An arginine projected from a helix at one side of this site, a long charged side chain on a surface otherwise built largely of small and nonpolar residues. The target was a glycosyl transferase from Rhodobacterales, possibly a single domain of it, and the binder was a nanobody. All structures and effects on binding were computed, and none was measured.

Target: MPKIAYILLCHEDPDAIIEQAQYLTQSGDYIAIHFDKRSSDSAYRKIRSALVGMPNAALCQKRVKCAWGGWSLVQATLNTLRTGLAAFPSAVFHA

Starting nanobody: QVQLQESGGGLVQPGGSLRLSCAASGTLSSDDNLGWYRQAPGKERELVASIKGIVYTDYAESVEGRFTISRDNVKNTLYLQMNSLKPEDTAMYYCRDWTRDSWGQGTQVTVSS

Co-folded model of the target and the binder:
Amino acid sequence: MPKIAYILLCHEDPDAIIEQAQYLTQSGDYIAIHFDKRSSDSAYRKIRSALVGMPNAALCQKRVKCAWGGWSLVQATLNTLRTGLAAFPSAVFHA
Amino acid sequence: QVQLQESGGGLVQPGGSLRLSCAASGTLSSDDNLGWYRQAPGKERELVASIKGIVYTDYAESVEGRFTISRDNVKNTLYLQMNSLKPEDTAMYYCRDWTRDSWGQGTQVTVSS
């Protein structure tokens, strides 16, 4: 069965984000995560530290300030997709 | 189990360069999560750089722009290119394989005039 790569755009609660990454990757699936640039740097670092040890998870480094209905959401999604493609060369991405 | 062996450390002057190598006893996969840590005397180990896949890399702020992590899956070797070295880079450097929960034994880097 092909493995699914999830794209997650987030802005709060680093502990919940870490738990979701653990949950979604338990089955062997992949996750790439974008954490809104407007959010706390300490929360970002907490997520970063937790994900470095998760082989199926990657954190997008080119963060954007997201606003609904704007180009920033498209840019965040593309930045996060690029992150997933770079980190998970064996993953199968479905359109 | 994967055995990891670091090499390439030594004494270098400030501003100099070193290239660290970490040879793995088993086959490294492009899905492996690998990295370099360092530990200075009296301090805790800190993440220096990590690589997932071939091109997803991350660096500590203190080394970004000066250090480059890379891997060669044909040689089963992880590298750390260290440029513009400073005295605060003095530490024991360790190879880390998170995928298999393995550490190398370390190689000493000393930056001193």

Residues are numbered sequentially along each chain, without an antibody numbering scheme. In the starting model, the binder's CDR2 made most of the contacts. Its Asp58 formed a salt bridge with that arginine, target Arg48, its Lys52 hydrogen-bonded to the target backbone, and its Tyr56 lay between a strand and a helix. CDR1 reached target Pro55 and Ser90, and Trp98 of CDR3 rested on target Gly53. Each variant was made from, and compared with, the template, meaning the best design so far.

S30R was expected to leave the complex about as strong as before. In CDR1, Ser30 had only grazed target Pro89 and Ser90, whereas the longer arginine lay against Pro89. That contact brought no clear advantage, and the starting design remained the template.

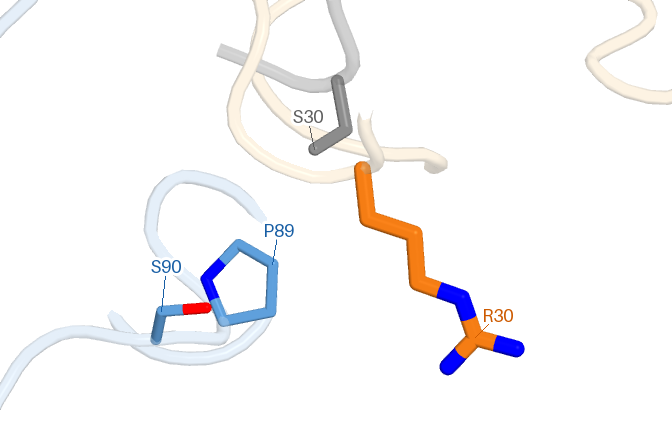
S30R near target Pro89 and Ser90, with the old side chain gray, the new one orange and target residues blue. Throughout, dashed lines are the polar contacts of just the one model drawn; the text follows the consensus of the predictions, so the two can differ.

N33R/V55I strengthened predicted binding and became the template. Arg33 in CDR1 kept the asparagine's contact with target Pro55 and added a hydrogen bond to Asn56, despite nearing the like charge of target Lys3. Ile55 in CDR2 sat against target Ala86, as valine had. Binder Ser50 also gained a hydrogen bond to the target Val52 backbone, while binder Tyr59 lost its backbone bond to Arg48. The gain could not be assigned to either mutation alone.

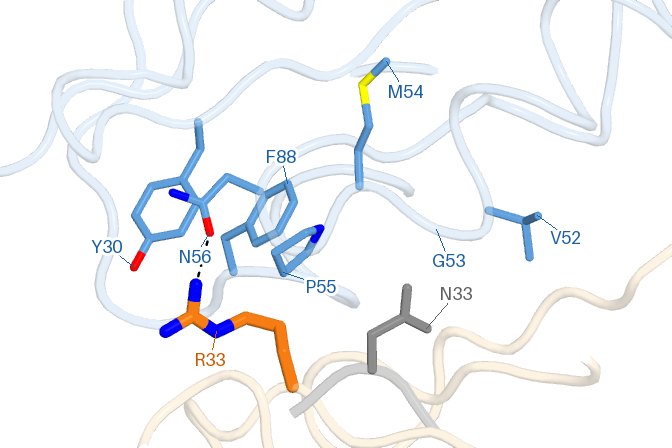
N33R beside target Pro55 and Asn56.

The D31Y/S50P variant was predicted to bind far worse. Asp31 in CDR1 had hydrogen-bonded to the side chain and backbone of target Ser90, and Ser50 in CDR2 to the backbone of Val52. The variant could not be placed reliably on the target. A bulky ring might have fitted poorly at Ser90, or proline might have distorted the start of CDR2.

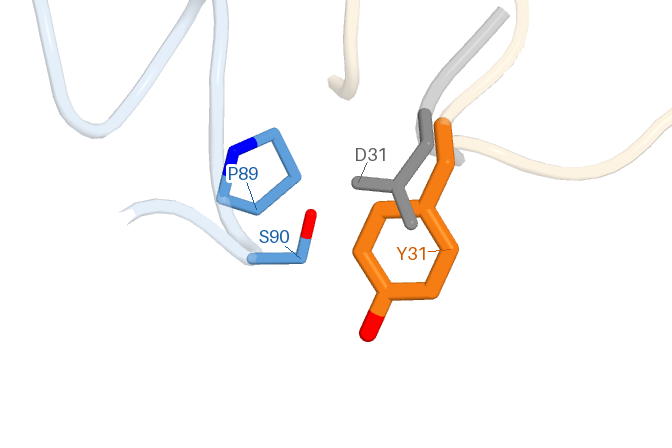
D31Y near target Pro89 and Ser90.

With Y56K, computed binding deteriorated sharply relative to the template. Tyr56 had lain against target Ala58, Leu59, Thr83, Ala86 and Ala87, and hydrogen-bonded to the Leu59 backbone. No dependable binding mode emerged with lysine, probably because a flexible, charged chain was a poor substitute for a flat ring on this mostly nonpolar patch.

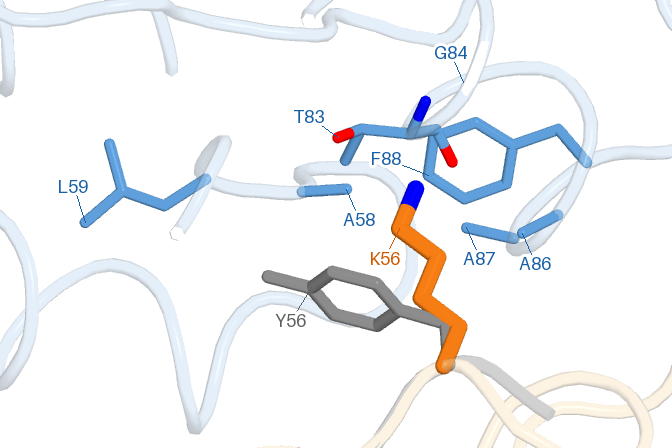
Y56K overlaid on the template's pose, among target Ala58, Leu59, Thr83, Ala86 and Ala87.

G53D was expected to weaken the complex. Binder Gly53 in CDR2 had made a backbone-to-backbone hydrogen bond with target Ala87, whereas aspartate merely brushed Pro89 and the pose shifted. Binder Asp31 lost its bonds to Ser90, and Arg33 moved from target Pro55 to Val52 and the Ala57 backbone. The close approach to Ala87 apparently left little room for a side chain.

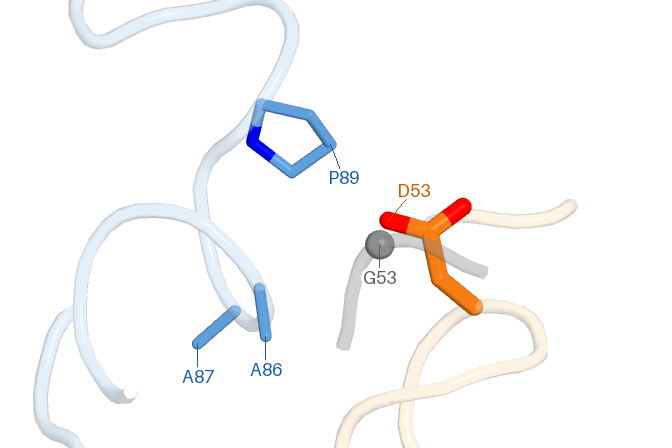
G53D near target Ala86, Ala87 and Pro89.

R33I in the binder reduced predicted affinity. Isoleucine still touched target Pro55 and removed the like charge near Lys3, but could not hydrogen-bond to Asn56. Binder Asp31, Ser50 and Lys52 also lost bonds to the target backbone. Nonpolar contact with the proline seemed to be only part of arginine's contribution.

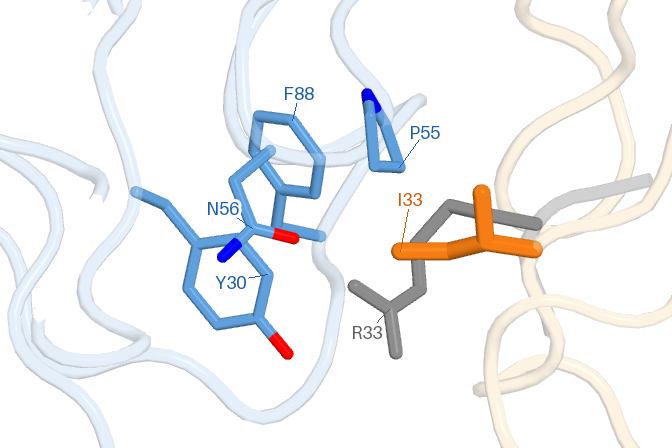
R33I beside target Pro55 and Asn56.

The Y56M variant bound far worse in the calculation, and its position on the target was uncertain. Methionine was hydrophobic enough for the alanine-rich patch, but had neither the tyrosine's broad face nor a hydroxyl to offer the target Leu59 backbone. Together with the lysine result, this suggested that shape and hydrogen bonding mattered here.

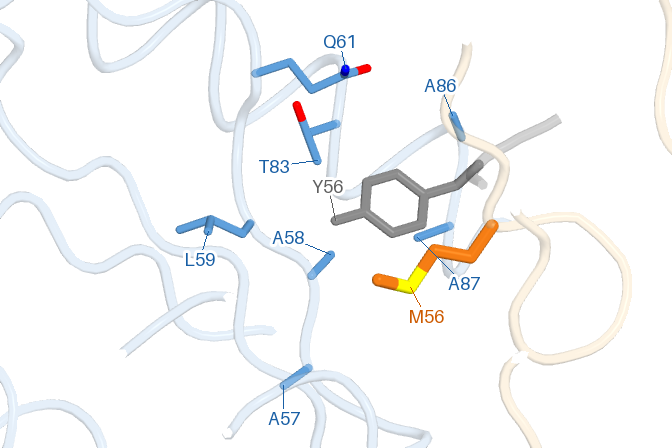
Y56M among target Ala58, Leu59, Thr83, Ala86 and Ala87.

For D31L, modelled binding declined. Aspartate's hydrogen bonds to target Ser90 disappeared, and leucine found no lasting contact. Binder Ile54 gained a backbone bond to target Ala86, but Ser50 and Lys52 each lost one, and Tyr56 came off Leu59. A small polar group at position 31 appeared to help seat the neighboring loop too.

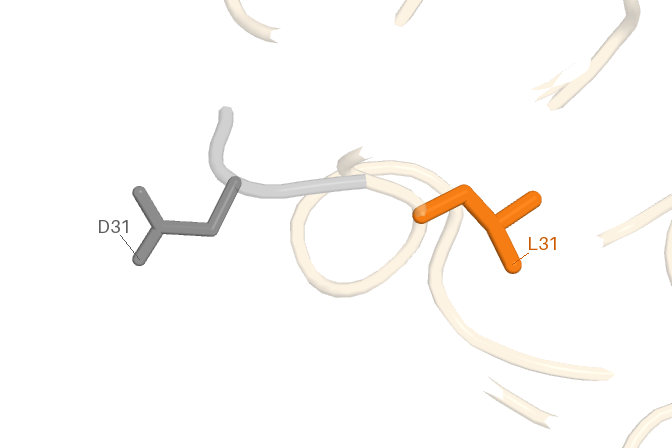
D31L, with the earlier binder overlaid on the variant's pose and no target residue close enough to draw.

W98F was expected to weaken the complex greatly. Trp98 in CDR3 had covered target Gly53 and Pro55, and with phenylalanine no trustworthy pose was found. Glycine and proline present a shallow surface suited to a broad ring, and the smaller ring probably could not span it.

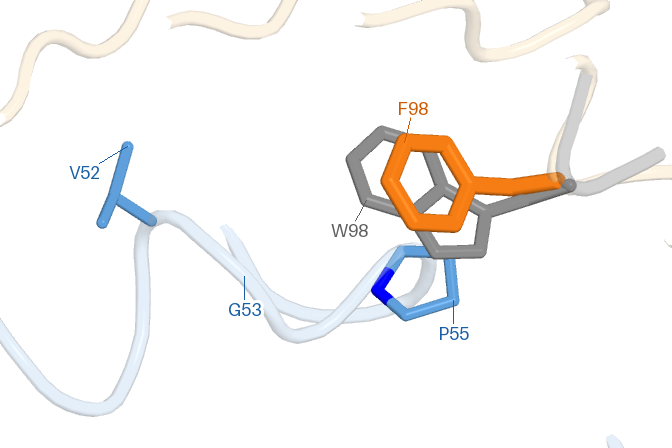
W98F overlaid on the template's pose, near target Val52, Gly53 and Pro55.

D58M/Y59V in CDR2 severely weakened predicted binding and left the docking unresolved. Asp58 had touched target Arg48 and Val52 and formed the salt bridge with the arginine, while Tyr59 had only skimmed the same residues. Losing the charge pair was the likelier cause, although the two mutations were not separated.

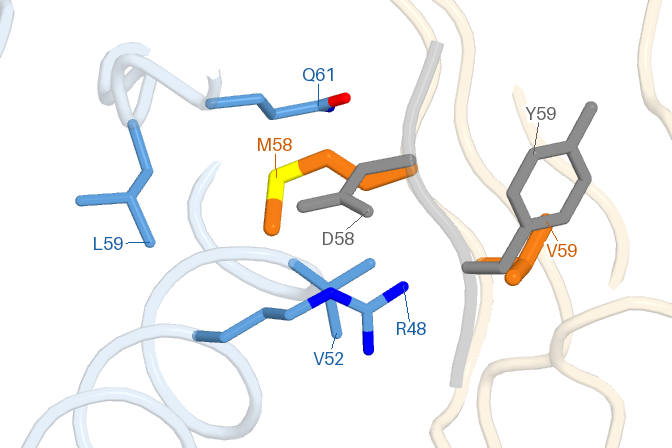
D58M/Y59V near target Arg48, Val52, Leu59 and Gln61.

The R33K variant was predicted to bind far worse, with no well-defined arrangement on the target. Lysine preserved the charge but lacked the flat guanidinium group of arginine, which had touched target Pro55 and bonded to Asn56. It may have kept the repulsion from target Lys3 without those compensations, which would fit its faring worse than isoleucine.

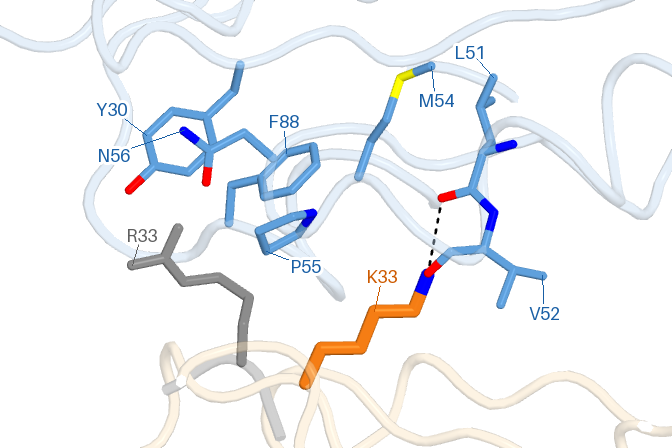
R33K near target Pro55 and Asn56.

With S30R, now on the N33R/V55I background, computed binding improved, and the mutation joined the template. Arginine again turned a glancing contact with target Pro89 into a fuller one, and binder framework residue Leu47 gained contact with target Gly53. The same mutation had been neutral earlier, so its value seemed to depend on the rest of the interface.

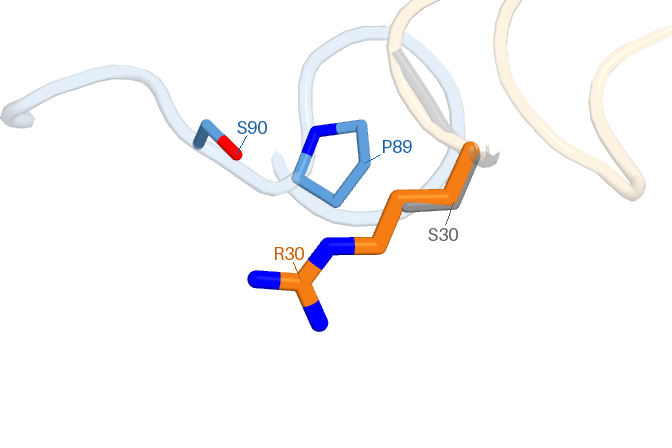
S30R near target Pro89 and Ser90.

S50A was expected to strengthen the complex, and it was carried forward. Alanine gave up the serine's hydrogen bond to the target Val52 backbone and only just reached that residue, but binder Lys52 now bonded there instead. Removing the hydroxyl may have freed the carbonyl for a charged, more favorable donor.

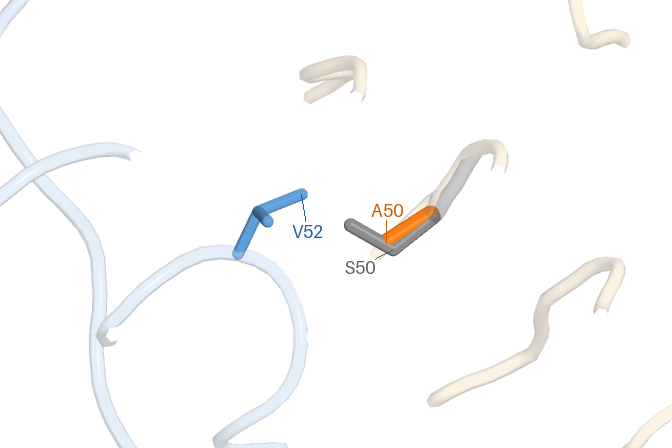
S50A beside target Val52.

I55L in the binder left predicted binding essentially as it was, and Ile55 stayed. Leucine rested on target Ala86 just as isoleucine had, suggesting that this contact was insensitive to where the side chain branched.

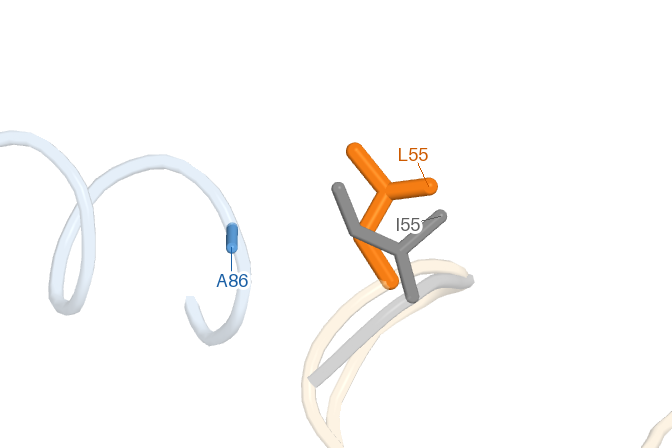
I55L beside target Ala86.

The L28I/Y59K variant was modelled as binding far worse. Neither leucine nor isoleucine at CDR1 position 28 had a stable target contact, and Lys59 skirted target Arg48 and Val52 much as tyrosine had. Binder Tyr56 lost contact with Leu59, but the contacts did little to explain so large a drop.

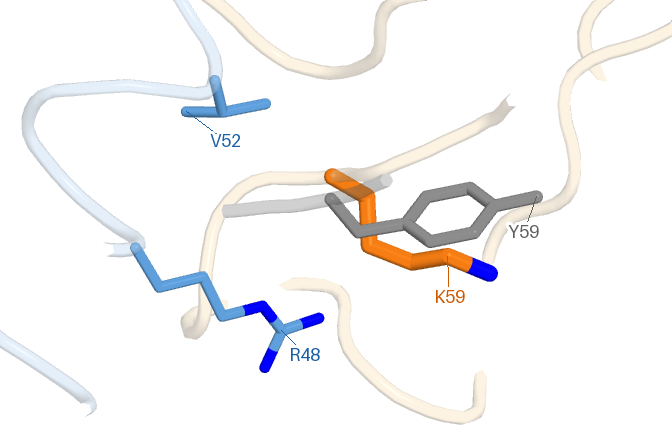
Y59K near target Arg48 and Val52.

For G53S/Y56F, computed binding fell steeply. Ser53 exchanged glycine's backbone bond with target Ala87 for a hydrogen bond to the Ala86 backbone and contacts with Ala87 and Pro89. Phe56 kept most of the tyrosine's contacts but lost both its contact and its hydrogen bond with Leu59. Binder Tyr59 regained a backbone bond to Arg48, yet Arg30, Asp31 and Lys52 all lost interactions. Either the added side chain or the missing hydroxyl could have been responsible.

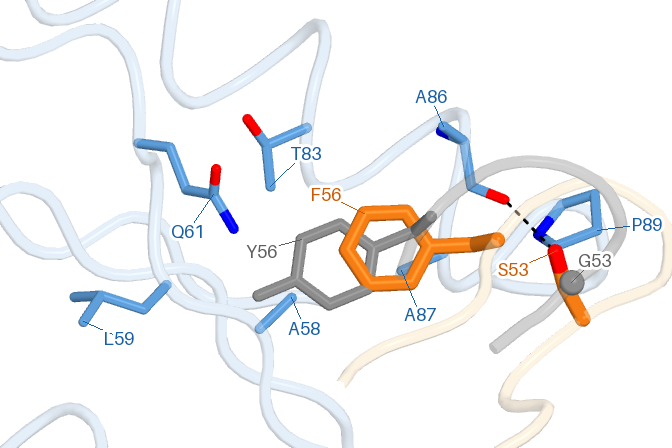
G53S/Y56F among target Leu59, Thr83, Ala86, Ala87 and Pro89.

Y59K alone was expected to leave the complex about unchanged, and it was not kept. Like tyrosine, lysine made only marginal contact with target Arg48 and Val52. The earlier loss with L28I/Y59K therefore pointed to L28I or to the combination, perhaps through a change in the shape of CDR1.

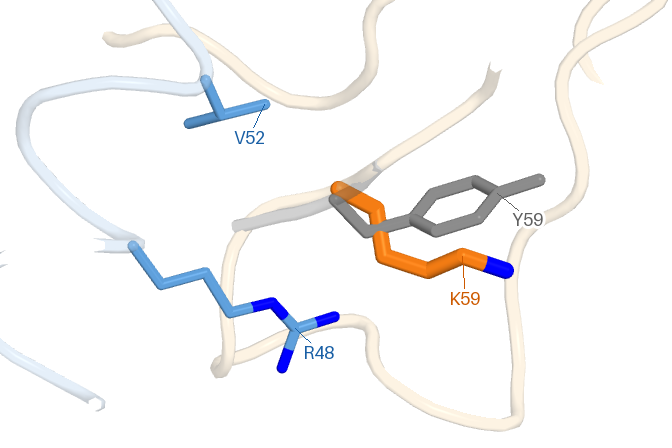
Y59K near target Arg48 and Val52.

I54L in CDR2 left predicted affinity about the same, so the template stood. Both side chains lay at the fringe of target Ala86, where rearranging a methyl group presumably had little to affect.

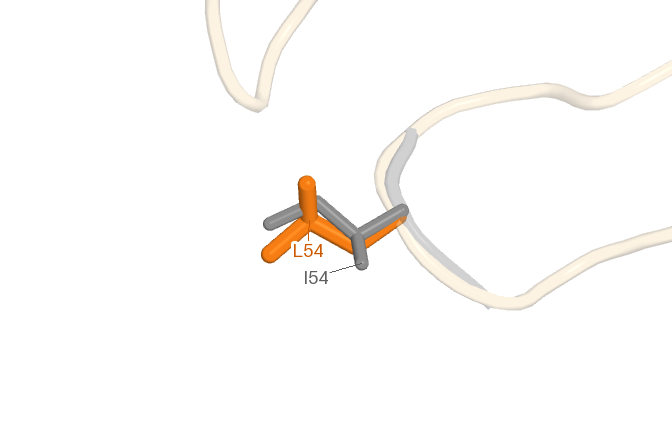
I54L, with no target residue close enough to draw.

The best design overall carried S30R/N33R/S50A/V55I. It was predicted to bind far better than the starting nanobody, with a confidently modelled interface.

Final nanobody: QVQLQESGGGLVQPGGSLRLSCAASGTLSRDDRLGWYRQAPGKERELVAAIKGIIYTDYAESVEGRFTISRDNVKNTLYLQMNSLKPEDTAMYYCRDWTRDSWGQGTQVTVSS

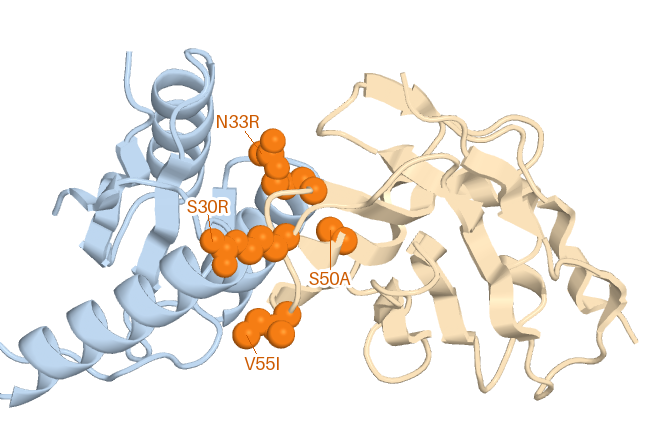
The final complex, with the target pale blue, the binder pale orange and side chains that differ from the start as orange spheres.

On this target, the predictions favored large rings on shallow surfaces and well-placed hydrogen bonds, many of them to backbone. Binder Tyr56 suited the patch formed by target Ala58, Leu59, Thr83, Ala86 and Ala87, and Trp98 suited Gly53 and Pro55. Glycine at binder position 53 allowed backbone pairing with Ala87. Binder Lys52 bonded to the backbone of target Leu51, Val52, Met54 and Ala57, and did so best with a small, nonpolar Ala50 nearby, although Lys52 itself was never varied.

In CDR1, the models preferred Arg33 at target Pro55 and Asn56, Asp31 at Ser90 and, once N33R/V55I was present, Arg30 at Pro89. Acidic residues matched the target's basic helix, with binder Asp58 and Glu64 pairing with Arg48 and Glu61 with Arg45, though none was tested alone. Binder positions 54 and 55 tolerated leucine, and position 59 tolerated lysine.

The predictions argued against flexible chains at position 56, a smaller ring at 98, lysine or isoleucine at 33, a hydrophobic residue at 31 and aspartate at 53. Proline at 50, serine at 53, phenylalanine at 56, loss of the acid at 58 and isoleucine at 28 also warranted caution, but each appeared only alongside a second mutation.